# Fitting a minibinder to ribosomal protein uS19

How does a small protein grip a surface where hydrocarbon side chains lie among amides and charges? Covering the nonpolar patches is favorable, but any polar group buried along the way needs a partner to replace the water it loses.

This is the problem posed by small ribosomal subunit protein uS19 from unclassified Mycoplasmatales, and our starting point is a 93-residue minibinder. All structures and binding outcomes here come from computer prediction, not from experiment.

Target sequence: MSRSLKKELFINPKLKKKIDEYNKKIAELLKQGDEQKEIDKIYSNPIKVWSRSSTIYPEMIGFTIEIHKGKGFTKRQITQNMVGHKLGVFSPTRKTGKKGKAGTH

Starting binder: DEELLRRAEEEARGMRPLAVPRVRSREAERLERRLERLARRARRYDPRFPVWVVISEGITRVALRPEEDYSPEVRRLVREMRRILREIRRLAQ

Here is the predicted structure of the unmutated complex.
């Protein structure tokens, strides 16, 4: 089918589900009239992401993402200028992991 | 690149998403379109700190920095966007 030849923006389904869950919590807090500081807590609660190839969507702005980089994670708050880039761009692996042990060619 | 990472860190400091309930009415939708127009205009005048309007299921939000970070022209736009957000919140009650 020709659909398999098209490139689409990728977002890991688990990440999308987590963003949707957090947005639902924010919507509930807004309906209850809760203070902005309670909403800020949701934004700051980190989401660990292994899928470095996920594209940053506008709905992610404000959330805190821990982006995998071999050994460990890089914590980033998603900002306006990050939209459209892949998550991995903001968690470079150059100085960590086993780059030399993996054998280079 | 290092500059991209440094800018992302700098941009995150002070950035604060303001969220209001999304209202699915013709009046609220007109206010949301006005928010988007003002945000585009603000981005044109001050690209250092882009203003984004994010409309999603249940939430309308604007990514803003403290008013003092913007030029005087953009400050007027930001104040109008804050007024619009308050009106949308009122419609949700």
């Amino acid at each position: 089918m020709s659909r398999s030849l098209k490139k689409e923006l990728f977002i890991n389904p688990k990440l999308k589900k987590k963003i949707d869950e957090y947005n639902k919590k924010i919507a509930e807090l807004l309906k209850q009239g809760d203070e902005q500081k309670e909403i800020d807590k949701i934004y700051s609660n980190p989401i660990k992401v292994w899928s470095r190839s996920s594209t940053i969507y506008p709905e992610m702005i404000g959330f805190t993402i821990e982006i995998h980089k071999g050994k460990g994670f890089t914590k980033r708050q998603i900002t306006q200028n990050m939209v459209g880039h892949k998550l991995g761009v903001f968690s470079p692996t150059r100085k960590t992991g086993k780059k030399g042990k993996a054998g280079t060619h | 690149d290092e500059e991209l990472l440094r800018r992302a860190e700098e941009e995150a400091r002070g950035m604060r998403p303001l969220a209001v309930p999304r209202v699915r009415s013709r009046e609220a939708e007109r206010l949301e379109r006005r928010l988007e127009r003002l945000a585009r205009r603000a981005r044109r005048y001050d690209p250092r700190f882009p203003v984004w309007v994010v409309i999603s299921e249940g939430i309308t939000r604007v990514a803003l920095r403290p008013e003092e970070d913007y030029s005087p022209e953009v400050r007027r736009l930001v104040r109008e966007m804050r007024r619009i957000l308050r009106e949308i919140r009122r419609l949700a009650q």

Each step mutates the baseline, the best binder so far, and is compared with it.

## Step 1: S56L

What does the loop mutation S56L mean for predicted binding?

Result: Enhanced binding.

Serine only grazes target E59, whereas leucine rests against both E59 and N23. Its larger hydrocarbon surface probably covers these side chains better. Binder L18 and A19 also gain contact with target Q36. S56L enters the baseline.

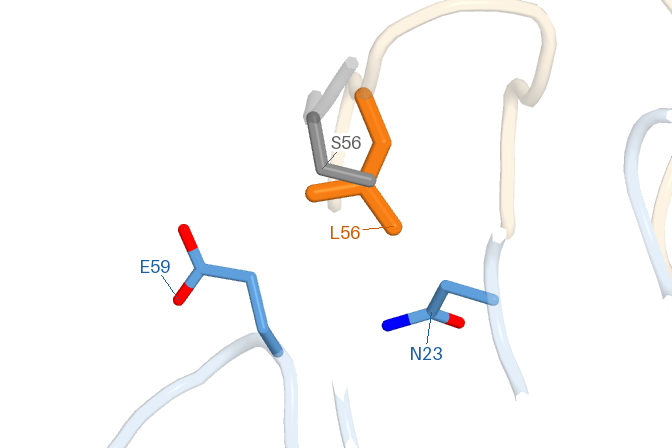
S56L beside target N23 and E59, with the old side chain gray, the new one orange and target residues blue. Throughout, dashed lines are the polar contacts of just the one model drawn; the discussion ignores those that don't recur across predictions.

## Step 2: I59Y/R61K

Is predicted binding worse or better with I59Y/R61K, both in the third strand?

Result: Better.

Tyrosine keeps isoleucine's contacts with target N23, I26, A27 and L30 and adds hydrogen bonds to N23 and Y43. Lysine gives up arginine's hydrogen bond to target Y43 but still bonds to N23 and the backbone of E59 and I61. A ring with a hydroxyl plausibly suits this mixed patch, although this step cannot divide the credit. Both mutations carry forward.

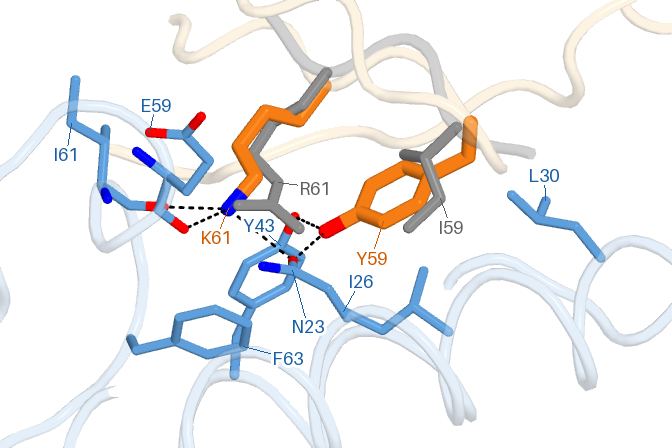
I59Y/R61K among target N23, I26, L30, Y43, E59 and I61.

## Step 3: W52P

Which way does predicted binding move with the loop mutation W52P?

Result: Upward.

Tryptophan lies against target I61 and Q80, while proline makes no lasting contact. However, the backbone of binder V51 now bonds to target Q80, and binder R48 reaches N81. Proline restricts backbone rotation and may hold the loop in a useful shape. The baseline now carries W52P/S56L/I59Y/R61K.

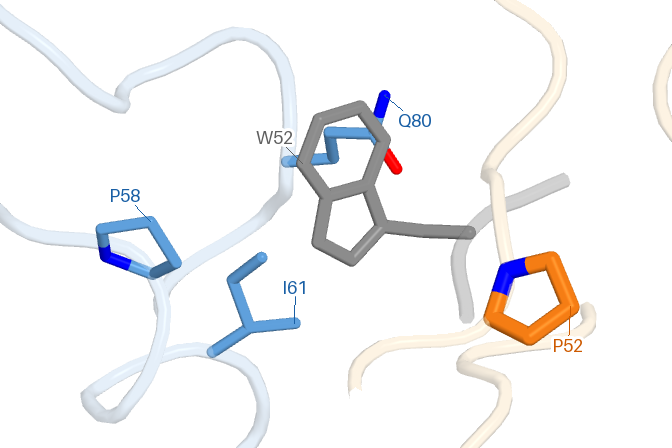
W52P near target P58, I61 and Q80.

## Step 4: A12Q

Should we expect A12Q, in the first helix, to change binding?

Result: No, predicted binding stays about the same.

Alanine just brushes target Q77 and T79. Glutamine forms a hydrogen bond to the Q77 backbone, which may merely replace a bond to water. We keep alanine.

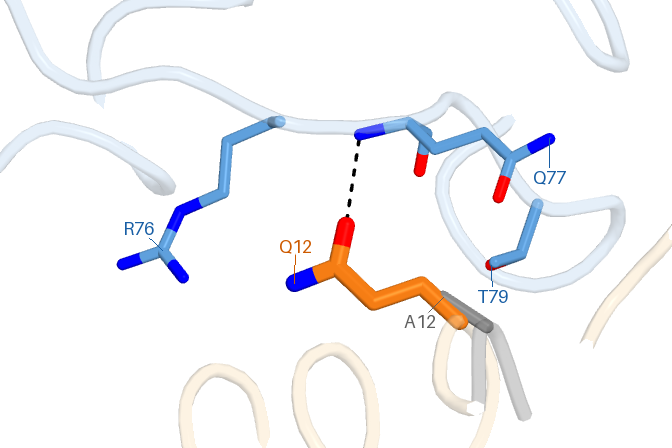
A12Q beside target R76, Q77 and T79.

## Step 5: A19V/Y59I

What is the predicted consequence of A19V/Y59I, in the first and third strands?

Result: Essentially unaltered binding.

Valine retains alanine's contacts with target L30, I39 and Q36 and adds Y43. Isoleucine loses tyrosine's hydrogen bonds and touches only target A27 and L30. A gain may offset a loss, but neither mutation is isolated here. The baseline stands.

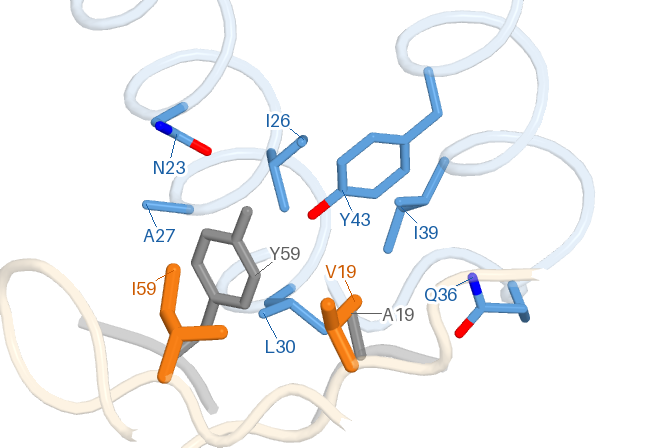
A19V/Y59I among target N23, I26, A27, L30, Q36, I39 and Y43.

## Step 6: L5N

Is binding expected to be worse or better with L5N, in the first helix?

Result: Neither, it is about unchanged.

Leucine sits against target F90 and P92. Asparagine keeps F90 but exchanges P92 for a hydrogen bond to R76, apparently an even trade. Leucine stays.

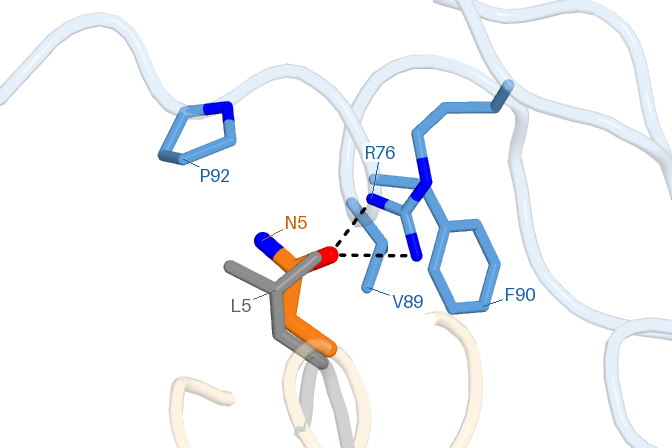
L5N near target R76, V89, F90 and P92.

## Step 7: A12Y/L18T

In which direction does A12Y/L18T move predicted binding?

Result: Downward.

Tyrosine leans on target Q77, which alanine hardly reaches. In the first strand, the shorter threonine loses leucine's contact with target Q36, and binder R16 loses its salt bridge to target D40. A loosened strand could explain the decline, but either mutation may be responsible. Both are dropped.

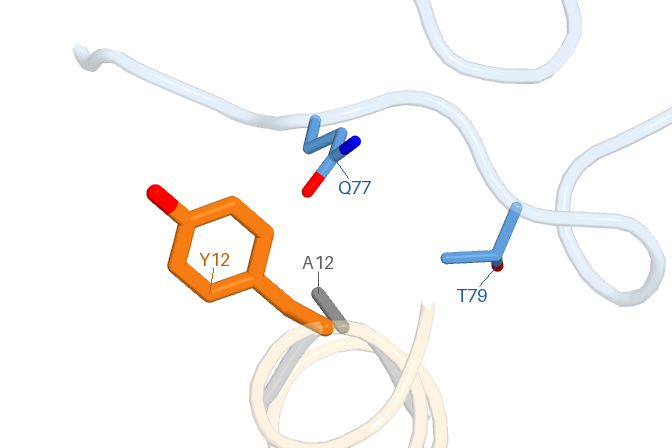
A12Y beside target Q77 and T79.

## Step 8: V51K

Should the loop mutation V51K leave predicted binding intact or change it?

Result: It leaves it about intact.

Both residues bond to target Q80 through their backbone, which probably explains the tolerance. Lysine also lies along Q80, without evident benefit. We retain valine.

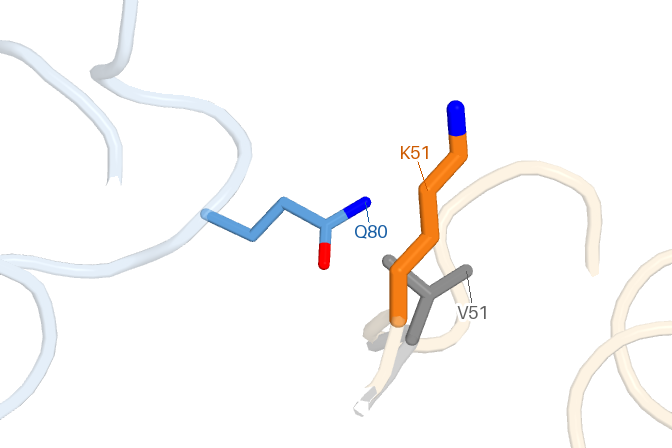
V51K beside target Q80.

## Step 9: A19K

What does A19K do to predicted binding?

Result: Greatly reduced binding.

Alanine nestles against target L30 and I39 while its backbone bonds to Q36. Lysine keeps the nonpolar contacts and adds Y43, but that bond disappears and the binder shifts position. Binder P17 and L18 also lose Q36. A long, charged side chain probably fits this nonpolar niche poorly. Alanine remains.

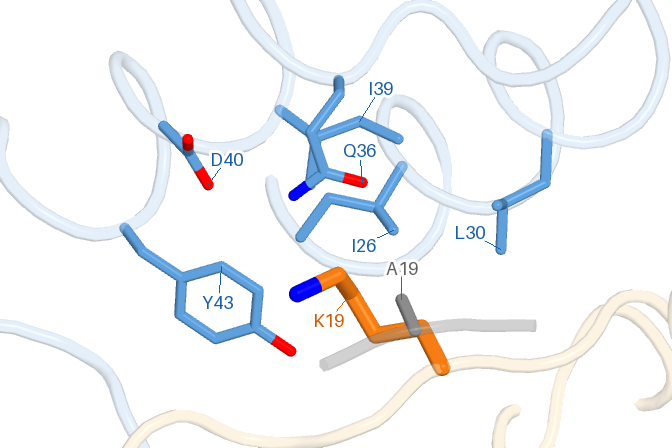
A19K among target I26, L30, Q36, I39, D40 and Y43.

## Step 10: Y59G/L64G

Does predicted binding get worse or better with Y59G/L64G, both in the third strand?

Result: Far worse.

Glycine at 59 forfeits everything tyrosine does at target N23, I26, A27, L30 and Y43. Position 64 has no stable target contact before or after. Lost interface is a likely cause, but glycines can also destabilize a strand, so we cannot blame one position. Neither mutation is kept.

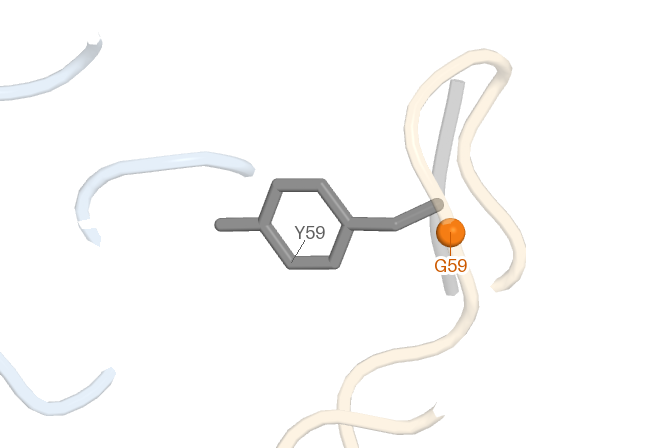
Y59G, with the old binder overlaid on the new pose and no target residue near enough to draw.

## Step 11: P17L

Where does predicted binding go with P17L, in the first strand?

Result: Nowhere, it stays roughly flat.

Like proline, leucine touches target Y43 and G62 and bonds to Q36 through its backbone. Binder L18 and A19 lose Q36, while binder E11 gains bonds to the target backbone at Q80 and N81, perhaps compensating. Proline stays.

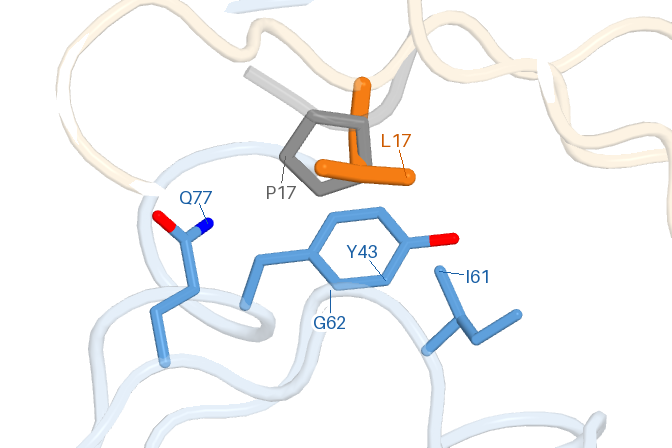
P17L near target Y43, I61, G62 and Q77.

## Step 12: L4Y/M15W

Should we expect L4Y/M15W to preserve binding or alter it?

Result: To alter it, for the worse.

In the first helix, tyrosine meets target H85 and F90 just as leucine does. In the following loop, tryptophan adds target I61 and G62 to methionine's Q77 and T79. Yet binder R48, V51 and V53 lose their contacts with target N81, Q80 and P58, respectively. The extra bulk may displace this region, though which ring matters is unresolved. The baseline holds.

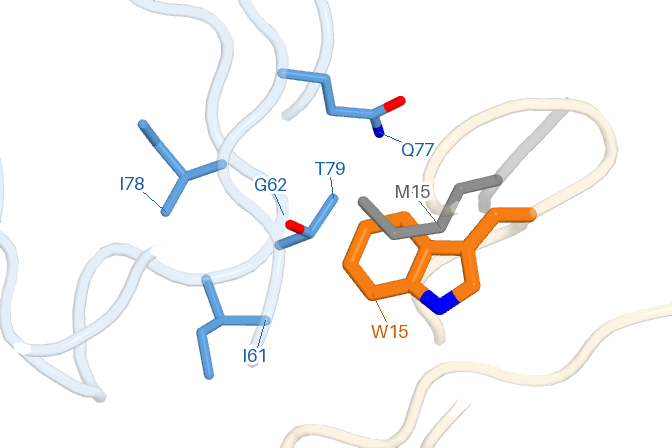
M15W beside target I61, G62, Q77, I78 and T79.

## Step 13: A19M

What consequence is predicted for A19M?

Result: Reduced binding.

Methionine keeps target L30 and reaches I26 and A27, but loses alanine's contact with I39 and backbone bond to Q36. Binder P17 and L18 release Q36 too. Since methionine is uncharged, size appears to matter here in its own right. We keep alanine.

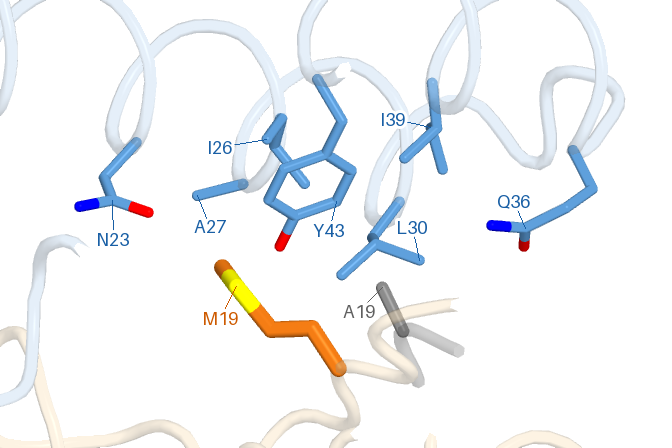
A19M among target N23, I26, A27, L30, Q36, I39 and Y43.

## Step 14: K61R

Is modelled binding worse or better with K61R?

Result: Neither, it is much the same.

Lysine lies against target Y43 and I61 and bonds to the backbone of E59 and I61. Arginine keeps the I61 contacts and bonds to Y43 and the P58 backbone. Either cationic donor seems adequate, suggesting that tyrosine supplies the gain in step 2. Lysine stays.

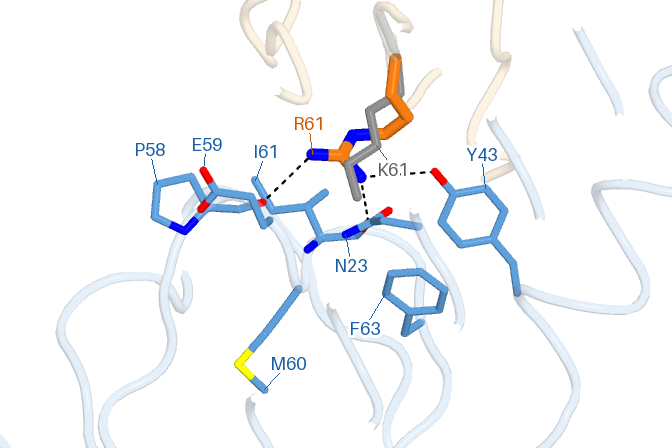
K61R near target Y43, P58, E59, M60 and I61.

## Step 15: A19N

Which way does A19N send predicted binding?

Result: Downward.

Asparagine preserves alanine's contacts and adds side-chain hydrogen bonds to target Q36 and Y43. Meanwhile, binder Y59 loses its bond to Y43 and its snug fit against target N23. The amide may compete with tyrosine and be costly to bury beside target L30 and I39. It is not adopted.

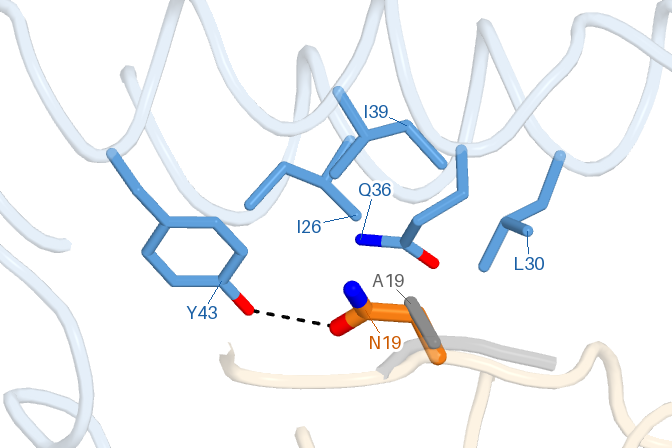
A19N among target I26, L30, Q36, I39 and Y43.

## Step 16: Y59I/K61R

Should Y59I/K61R leave predicted binding intact or change it?

Result: Change it, for the worse.

Isoleucine retains target I26, A27 and L30 but loses tyrosine's hydrogen bonds to N23 and Y43. Arginine takes up both while keeping lysine's contacts, yet that does not suffice. Because K61R alone is neutral, the loss points to Y59I. Its tolerance in step 5 may reflect help from A19V. The baseline is unchanged.

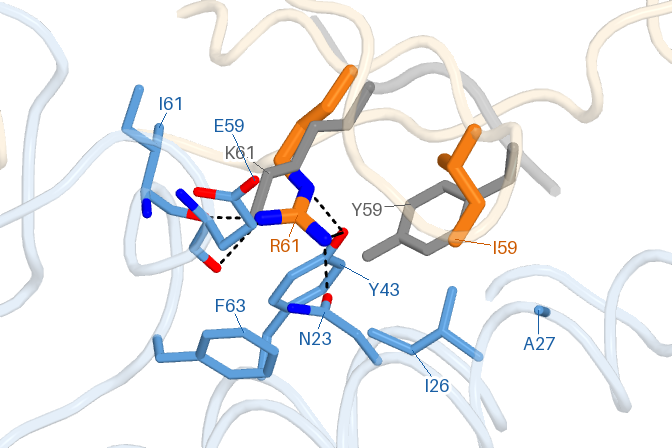
Y59I/K61R among target N23, I26, A27, Y43, E59 and I61.

## What this target wants

The best design is W52P/S56L/I59Y/R61K, reached in step 3. It has a confidently modelled interface and is predicted to bind far better than the start.

Final binder: DEELLRRAEEEARGMRPLAVPRVRSREAERLERRLERLARRARRYDPRFPVPVVILEGYTKVALRPEEDYSPEVRRLVREMRRILREIRRLAQ

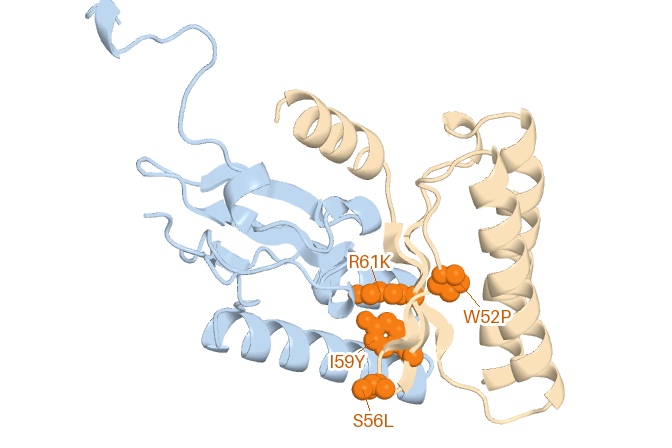
The final complex, with the target pale blue, the binder pale orange and side chains that differ from the start as orange spheres.

The predictions favor tyrosine at binder position 59, covering target I26, A27 and L30 while bonding to N23 and Y43. Nearby, 61 accepts lysine or arginine as a donor to the target backbone. Position 19 suits a small nonpolar side chain against target L30 and I39: alanine, or possibly valine.

In the loops, they favor proline over tryptophan at 52 and leucine over serine at 56, although neither makes a lasting target contact in the final model. Binder L4, L5 and A8 cover target F90, binder E9 and R16 form salt bridges to target R76 and D40, and the first strand holds target Q36. Positions 5, 12, 17 and 51 each tolerate a substitution without gain.

The predictions argue against long or polar side chains at 19, stripping tyrosine from 59, and the pairs A12Y/L18T and L4Y/M15W. Above all, they favor mutations that fit with their neighbors, since a new contact here can come at the price of others.